Nanobody replacements against KhpA

The helical site on the RNA-binding protein KhpA mixes leucine, isoleucine and methionine with polar amides. A binder has to cover the greasy side chains without burying polar groups that then lack a hydrogen-bond partner. Every structure and effect described here is computed, and no binding has been measured.

Target: MGNFEALIQNLIQPLLSFPQELEVLNLGESDGFYTYCAKVSEADLGRVIGKNGHIAQAIRTILYAMASKEGVKVRLNIESK

Starting nanobody: QVQLQESGGGLVQAGGSLRLSCAASGSVDGILVMGWYRQAPGKQRELVAAILSSGLTMYANSVKGRFTISRDNAANTVYLQMNSLKPEDTAVYYCNVWILRSSGRLEQYWGQGTQVTVSS

The two are predicted to dock like this:
């Protein structure tokens, strides 16, 4: 079951100056992938993306590894509000 | 450098219990996830349980209700309490840690593994 909202919240929230602005949306299944969107304050977007995208990639790496071990394919989009 | 030291494996009869421990030492700032994987001979390694720095836990369906993951944050130690053990739980159990460095680099570390053997 594609129920990774809590995992995503708990991976991203420690990185934020404005954690109250974090919103994780489950956008549903398409093409065999469950798509999630994490929206953060504009002030936090750069921190969550990281230099050359390295922090966003780290978040995705953990998410994808854990979803794959449960046989689920996921995508994570990270955006500002 | 991070070192992972597992302990607690062994031989146990079906229906019995074991507790695994894994202590992380070295450059352990930035731990995001600690967990346990297992691998039986000839099979793919599979997730057993994971616990995030926030306290969120995740379990494989095959172990829900029987296994409990917990952590001691001050000691950087994760535990796996395994109850109602079955022969199908026989495997090498590996401790796993994900660390996010201040540089943004993600690092993954594995223990050497501890054998769990459940006899009928």
């Amino acid at each position: 079951m594609g129920n990774f909202e809590a995992l995503i919240q708990n991976l991203i929230q420690p990185l934020l100056s404005f954690p109250q602005e974090l919103e994780v949306l489950n956008l549903g299944e398409s093409d065999g992938f469950y798509t999630y969107c994490a929206k953060v304050s504009e002030a936090d977007l750069g921190r969550v993306i990281g230099k050359n995208g390295h922090i966003a990639q780290a978040i995705r790496t953990i998410l994808y590894a854990m979803a794959s071990k449960e046989g689920v394919k996921v995508r994570l989009n990270i955006e500002s509000k | 450098q991070v070192q992972l030291q597992e302990s607690g494996g062994g031989l146990v009869q079906a229906g019995g219990s074991l507790r695994l421990s894994c202590a992380a030492s070295g450059s352990v700032d930035g731990i995001l996830v600690m967990g346990w994987y297992r691998q039986a001979p000839g099979k793919q390694r599979e997730l057993v349980a994971a616990i995030l720095s926030s306290g969120l836990t995740m379990y494989a369906n095959s172990v829900k209700g029987r296994f409990t993951i917990s952590r001691d944050n001050a000691a950087n130690t994760v535990y796996l309490q395994m109850n109602s053990l079955k022969p199908e739980d026989t495997a090498v159990y590996y401790c796993n840690v994900w660390i996010l460095r201040s540089s943004g680099r993600l690092e993954q570390y594995w223990g050497q593994g501890t054998q769990v053997t459940v006899s009928s």

Numbering is sequential along each chain and follows no antibody scheme. Replacements are always in the binder, within its loops CDR1, CDR2 and CDR3. Each candidate is built from and compared with the reference, the best design so far, and its replacements are kept only if it ranks better.

1. What follows from L to Y at position 32 and G to A at position 104? Prediction: the candidate ranks worse than the starting design. Binder L32, in CDR1, only grazes target I62, while G104, in CDR3, brushes target H54, I55 and A58. Both side chains grow, but the candidate cannot be placed reliably, so neither can be singled out.

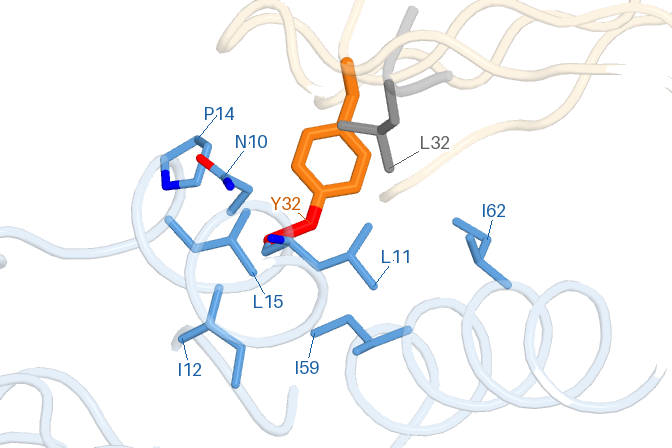
L to Y at position 32 near target L11, P14, L15 and I62, with the old side chain gray, the new one orange and target residues blue. Here and below, any dashes link polar atoms that lie close in one sampled model; the text goes by what most predictions agree on, which may be fewer bonds.

2. How do L to F at position 52 and L to Y at position 100 fare? Prediction: they destabilize the complex. Binder L52, in CDR2, rests against target L7, N10 and L11; L100, in CDR3, skims target L15 and A58. Rings might suit such mostly nonpolar surroundings, yet no dependable arrangement emerges.

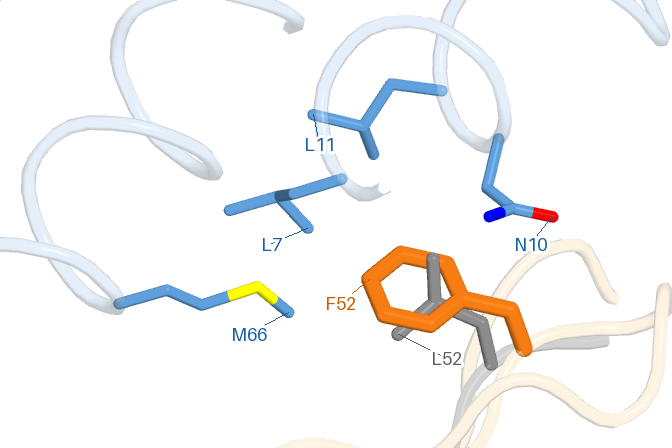
L to F at position 52, with target L7, N10, L11 and M66.

3. What about L to K at position 52 with Y to E at position 59, both in CDR2? Prediction: the pair is harmful. The binding mode becomes uncertain. Binder Y59 has no lasting target contact, whereas lysine at 52 would bring a charge beside target L7 and L11, a plausible cost.

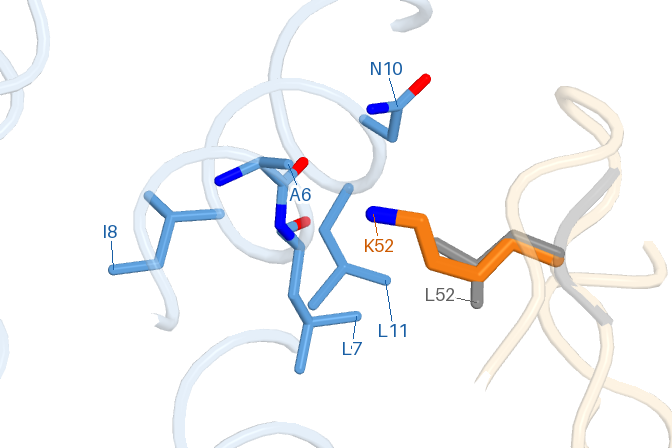
L to K at position 52, overlaid on the reference pose near target L7, N10 and L11.

4. What is the effect of L to I at position 56 and G to M at position 104? Prediction: it is negative. Binder L56, in CDR2, lies against target A6, L7 and N10. Isoleucine branches closer to the backbone, and methionine needs room that glycine does not. Either could disturb the fit, which is now unresolved.

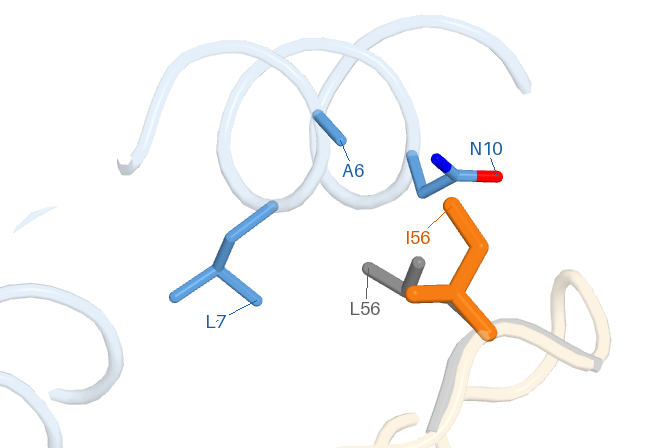
L to I at position 56, overlaid on the reference pose near target A6, L7 and N10.

5. Does L to I at both positions 52 and 100 matter? Prediction: the candidate is expected to be a weaker binder, with no trustworthy placement. Size and greasiness are unchanged, which points to shape, either beside target L7 and L11 or beside target L15 and A58.

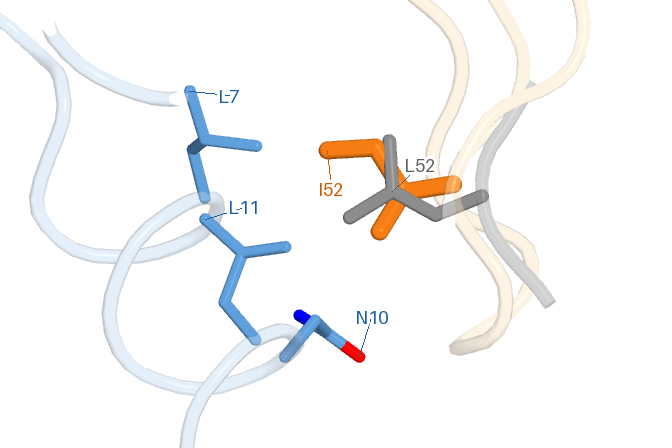
L to I at position 52, overlaid on the reference pose near target L7, N10 and L11.

6. What comes of V to M at position 33 and G to N at position 104? Prediction: the candidate ranks worse. Binder V33, in CDR1, has only a glancing contact with target I62, and G104 is similarly peripheral. The candidate finds no clear position, and these faint contacts do not explain why.

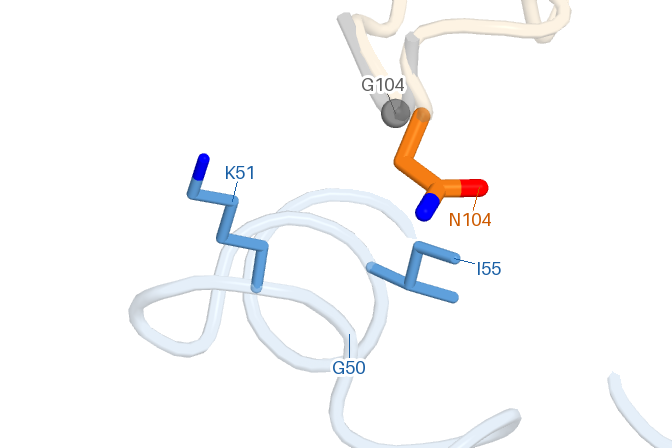
G to N at position 104, overlaid on the reference pose near target G50, K51 and I55.

7. How does the complex respond to S to L at position 54 and L to W at position 56, both in CDR2? Prediction: the pair stabilizes it, and this candidate becomes the reference. Binder L54 gives up serine's hydrogen bond to target N10 but lies along target N10, Q13 and P14. W56 still covers target A6, L7 and N10, and adds a backbone hydrogen bond to N10. Binder M58 trades target L7 for E70. Broader coverage of the helix may account for the gain.

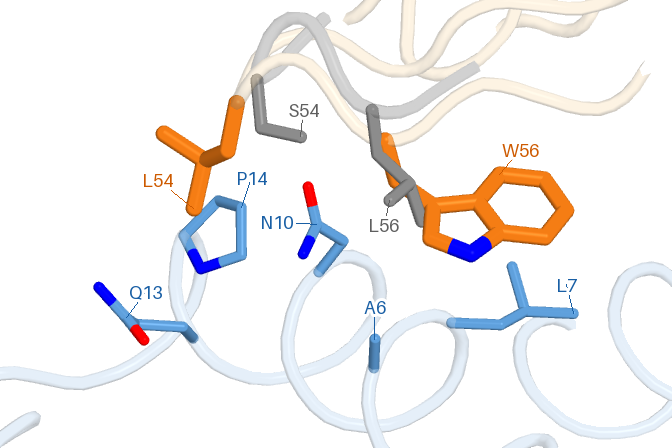
S to L at position 54 and L to W at position 56, with target A6, L7, N10, Q13 and P14.

8. What follows from L to D at position 54 and G to F at position 104? Prediction: the effect is strongly negative, and the placement is lost. Aspartate would set a charge where leucine covers target N10, Q13 and P14, and phenylalanine might crowd target H54, I55 and A58.

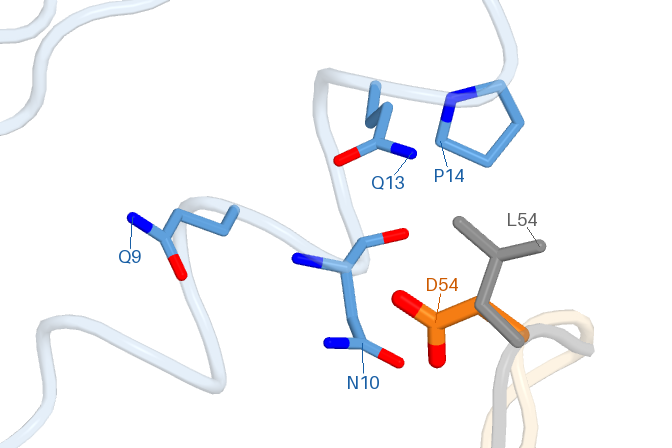
L to D at position 54, overlaid on the reference pose near target N10, Q13 and P14.

9. How do L to Y at position 32 and L to F at position 52 fare together? Prediction: the candidate ranks far better and becomes the reference. Where L32 merely brushes target L11, P14 and I62, Y32 nestles against them and L15, and hydrogen-bonds to the backbone of L11. F52 retains target L7, N10 and L11 and reaches M66. The rings appear to fill nonpolar space, outweighing the loss of binder L47's contact with target K69 and of L54's contact and W56's backbone bond with target N10. Both replacements appear in losing candidates 1 and 2, so their partners or the surrounding sequence evidently matter.

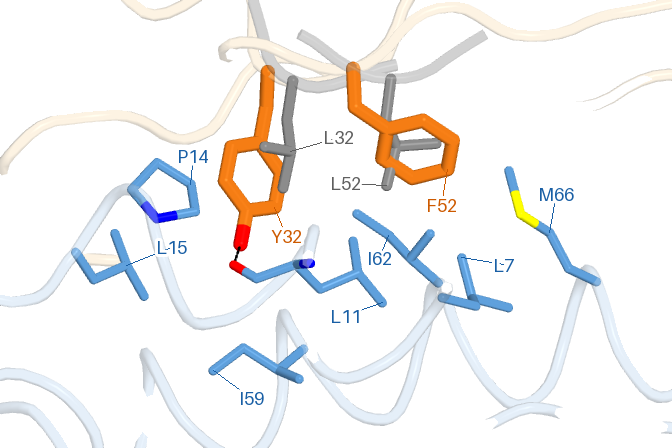
L to Y at position 32 and L to F at position 52, with target L7, L11, P14, L15, I62 and M66.

10. What about L to Y at position 54 with L to D at position 100? Prediction: they greatly destabilize the complex, leaving no credible arrangement. In the reference, binder L54 meets target Q13 and P14, and L100 leans on target I55. The ring may be too bulky, or the charge ill suited to an isoleucine neighbour.

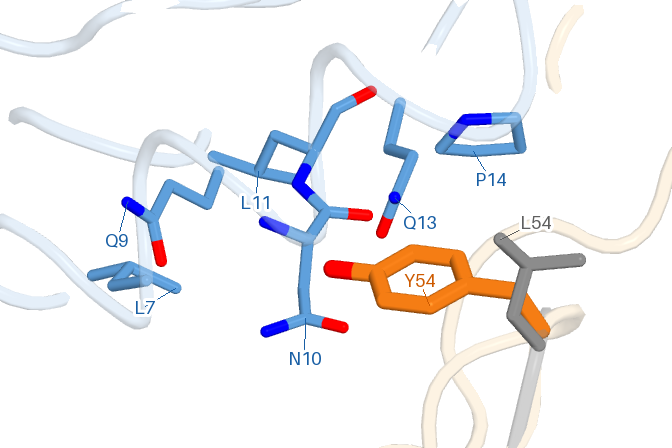
L to Y at position 54, overlaid on the reference pose near target N10, Q13 and P14.

11. What is the effect of L to F at position 54 and G to H at position 104? Prediction: the pair is very harmful. One ring would lie by target Q13 and P14, the other by target H54, I55 and A58. Crowding at either spot is possible, but the structure is too uncertain to tell.

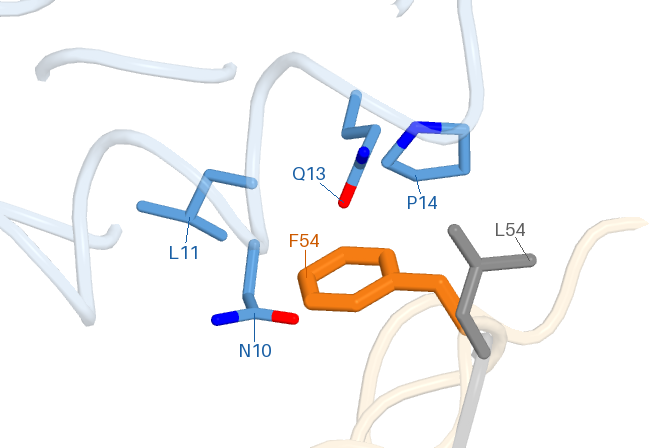
L to F at position 54, overlaid on the reference pose near target N10, Q13 and P14.

12. What comes of F to I at position 52 and L to I at position 100? Prediction: a much weaker binder is expected, and no firm binding mode appears. Isoleucine may lack the ring's reach from target L7 to M66, though the reshaped side chain beside target I55 could also be responsible.

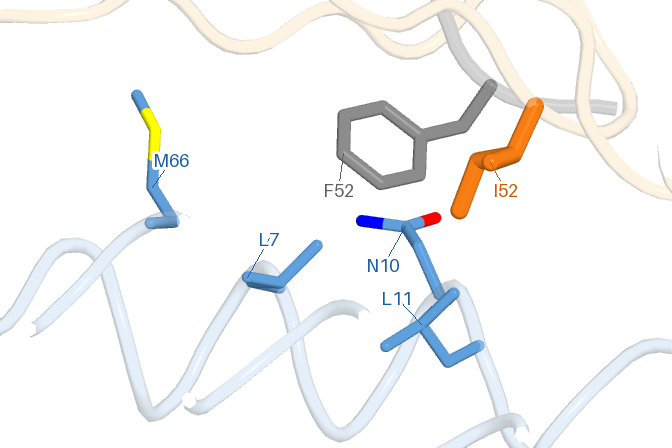
F to I at position 52, with target L7, N10, L11 and M66.

13. How do Y to F at position 32 and G to N at position 104 fare? Prediction: the candidate ranks far worse and cannot be positioned with confidence. Phenylalanine lacks the hydroxyl that presumably bonds to the backbone of target L11. However, N104 also features in losing candidate 6, so the hydroxyl's value is not isolated.

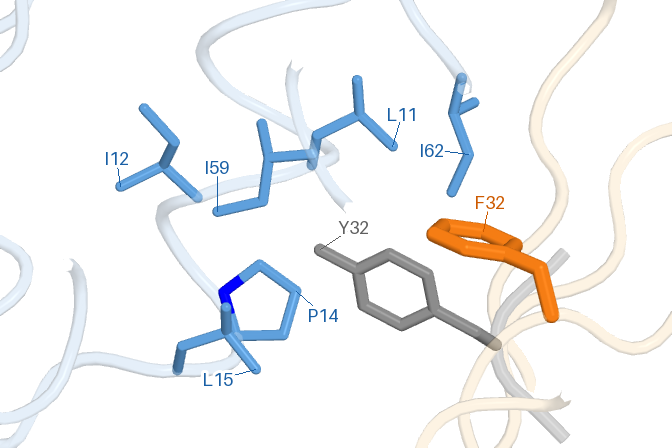
Y to F at position 32, with target L11, P14, L15 and I62.

14. What follows from L to F at position 54 and L to Y at position 106? Prediction: the effect is large and negative, with the placement in doubt. Binder L106, in CDR3, fits against target A58, T61 and I62, where tyrosine may be too big. F54, shared with candidate 11, is equally suspect.

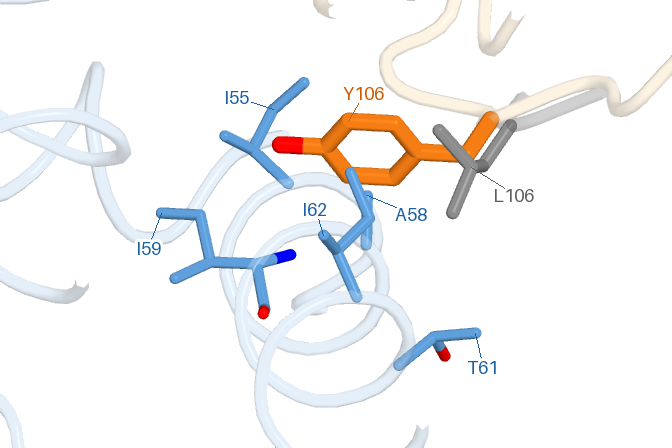
L to Y at position 106, overlaid on the reference pose near target A58, T61 and I62.

15. How does the complex respond to F to L at position 52 and S to W at position 103? Prediction: it is strongly destabilized. Binder L52 keeps target N10 and L11 but loses L7 and M66. In CDR3, S103 grazes target H54, while W103 finds no regular partner. The nanobody shifts: its L47 and M58 meet target M66 and its W98 meets A58, but L100 leaves target I55 and L106 leaves T61 and I62. The ring at 52 may help hold the orientation.

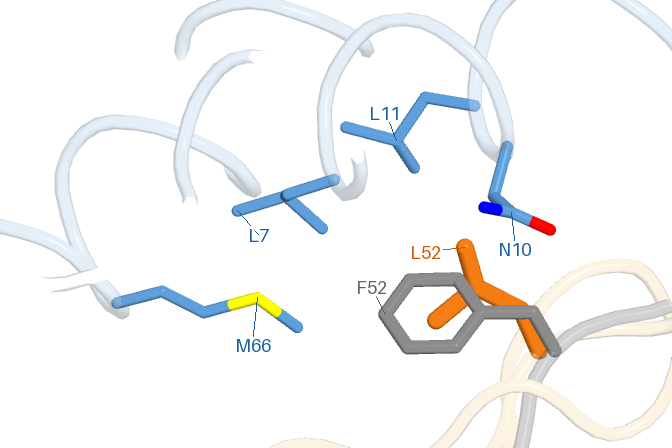
F to L at position 52, with target L7, N10, L11 and M66.

16. What about S to V at position 53 with L to N at position 54, both in CDR2? Prediction: the pair is helpful, and the candidate becomes the reference. Binder V53 settles against target P14, which serine only skims. N54 keeps leucine's contact with P14 and forms hydrogen bonds to target N10 and Q13. Valine suits proline's nonpolar ring and amide suits amide, so both may contribute.

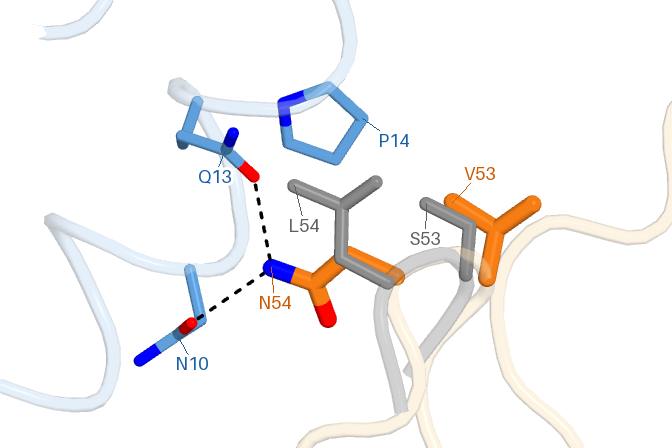
S to V at position 53 and L to N at position 54, with target N10, Q13 and P14.

17. What comes of V to D at position 33 and L to I at position 106? Prediction: the candidate ranks far worse, without a reliable structure. Binder V33 now sits against target M66, an unlikely home for a charge. Isoleucine might also fit target A58, T61 and I62 less well than leucine.

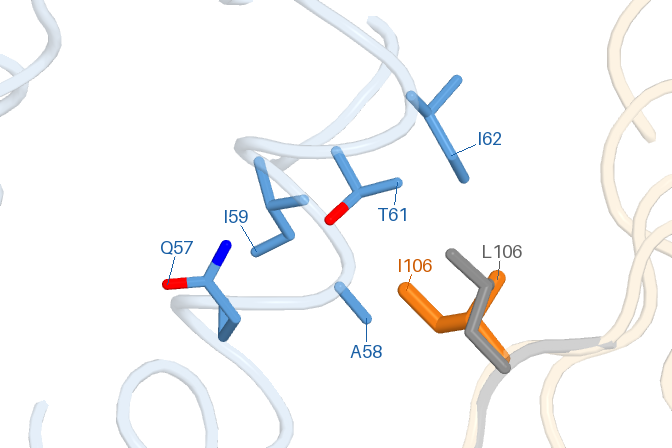
L to I at position 106, overlaid on the reference pose near target A58, T61 and I62.

18. What is the effect of F to Y at position 52 and W to G at position 56? Prediction: it is sharply negative. Binder Y52 retains target L7, N10, L11 and M66, but G56 abandons target A6 and L7 and scarcely reaches N10. Binder Y32 also loses target L15. The missing tryptophan is the likelier cause, although the added hydroxyl may carry a cost.

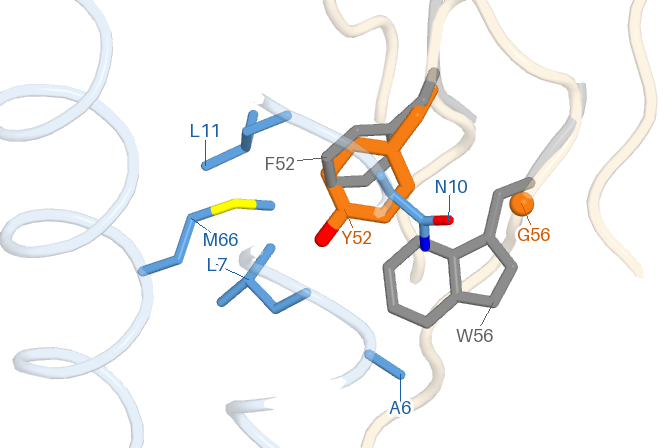
F to Y at position 52 and W to G at position 56, with target A6, L7, N10, L11 and M66.

19. How do W to F at position 56 and L to A at position 100 fare? Prediction: the candidate is expected to be a much weaker binder, and its placement is unresolved. Both side chains shrink, probably leaving less cover for target A6, L7 and N10 and for target I55.

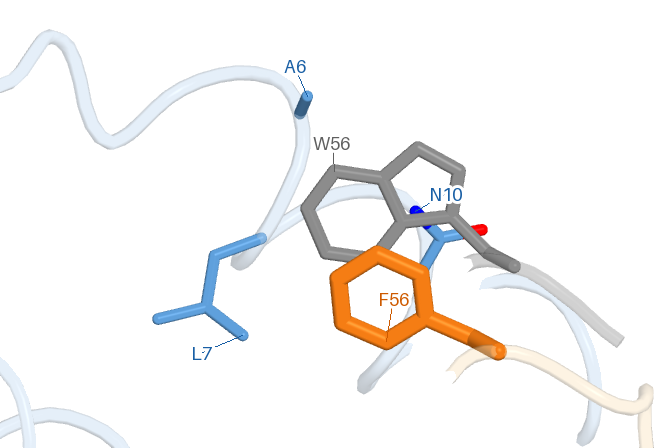
W to F at position 56, overlaid on the reference pose near target A6, L7 and N10.

Candidate 16 is the best overall, carrying the replacements from candidates 7 and 9 except that N supersedes L at position 54. It ranks far better than the start, and its predicted interface is confident.

Final nanobody: QVQLQESGGGLVQAGGSLRLSCAASGSVDGIYVMGWYRQAPGKQRELVAAIFVNGWTMYANSVKGRFTISRDNAANTVYLQMNSLKPEDTAVYYCNVWILRSSGRLEQYWGQGTQVTVSS

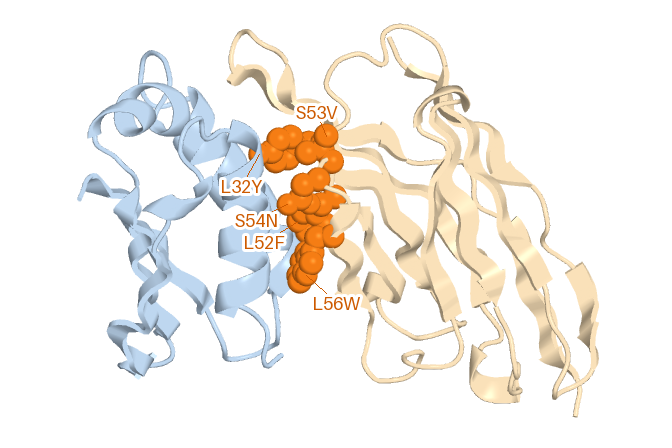
The final complex, with the target pale blue, the binder pale orange and side chains that differ from the start as orange spheres.

The predictions favor aromatic cover for the target's nonpolar surface: binder Y32 against target L11, P14 and L15, with a hydrogen bond to the L11 backbone; F52 across target L7, N10, L11 and M66; and W56 over target A6, L7 and N10. They favor valines at binder positions 33 and 53, against target M66 and P14 respectively, and a neutral amide at 54 to bond with target N10 and Q13. In CDR3, W98 covers target T61, I62 and A65, L100 meets I55, and L106 meets A58, T61 and I62.

The predictions disfavor charges at binder positions 33, 52, 54 and 100, rings at 54, smaller side chains at 52 and 56, and the replacements tried at 100, 104 and 106. Because every replacement comes paired with another, these preferences remain inferences from combinations.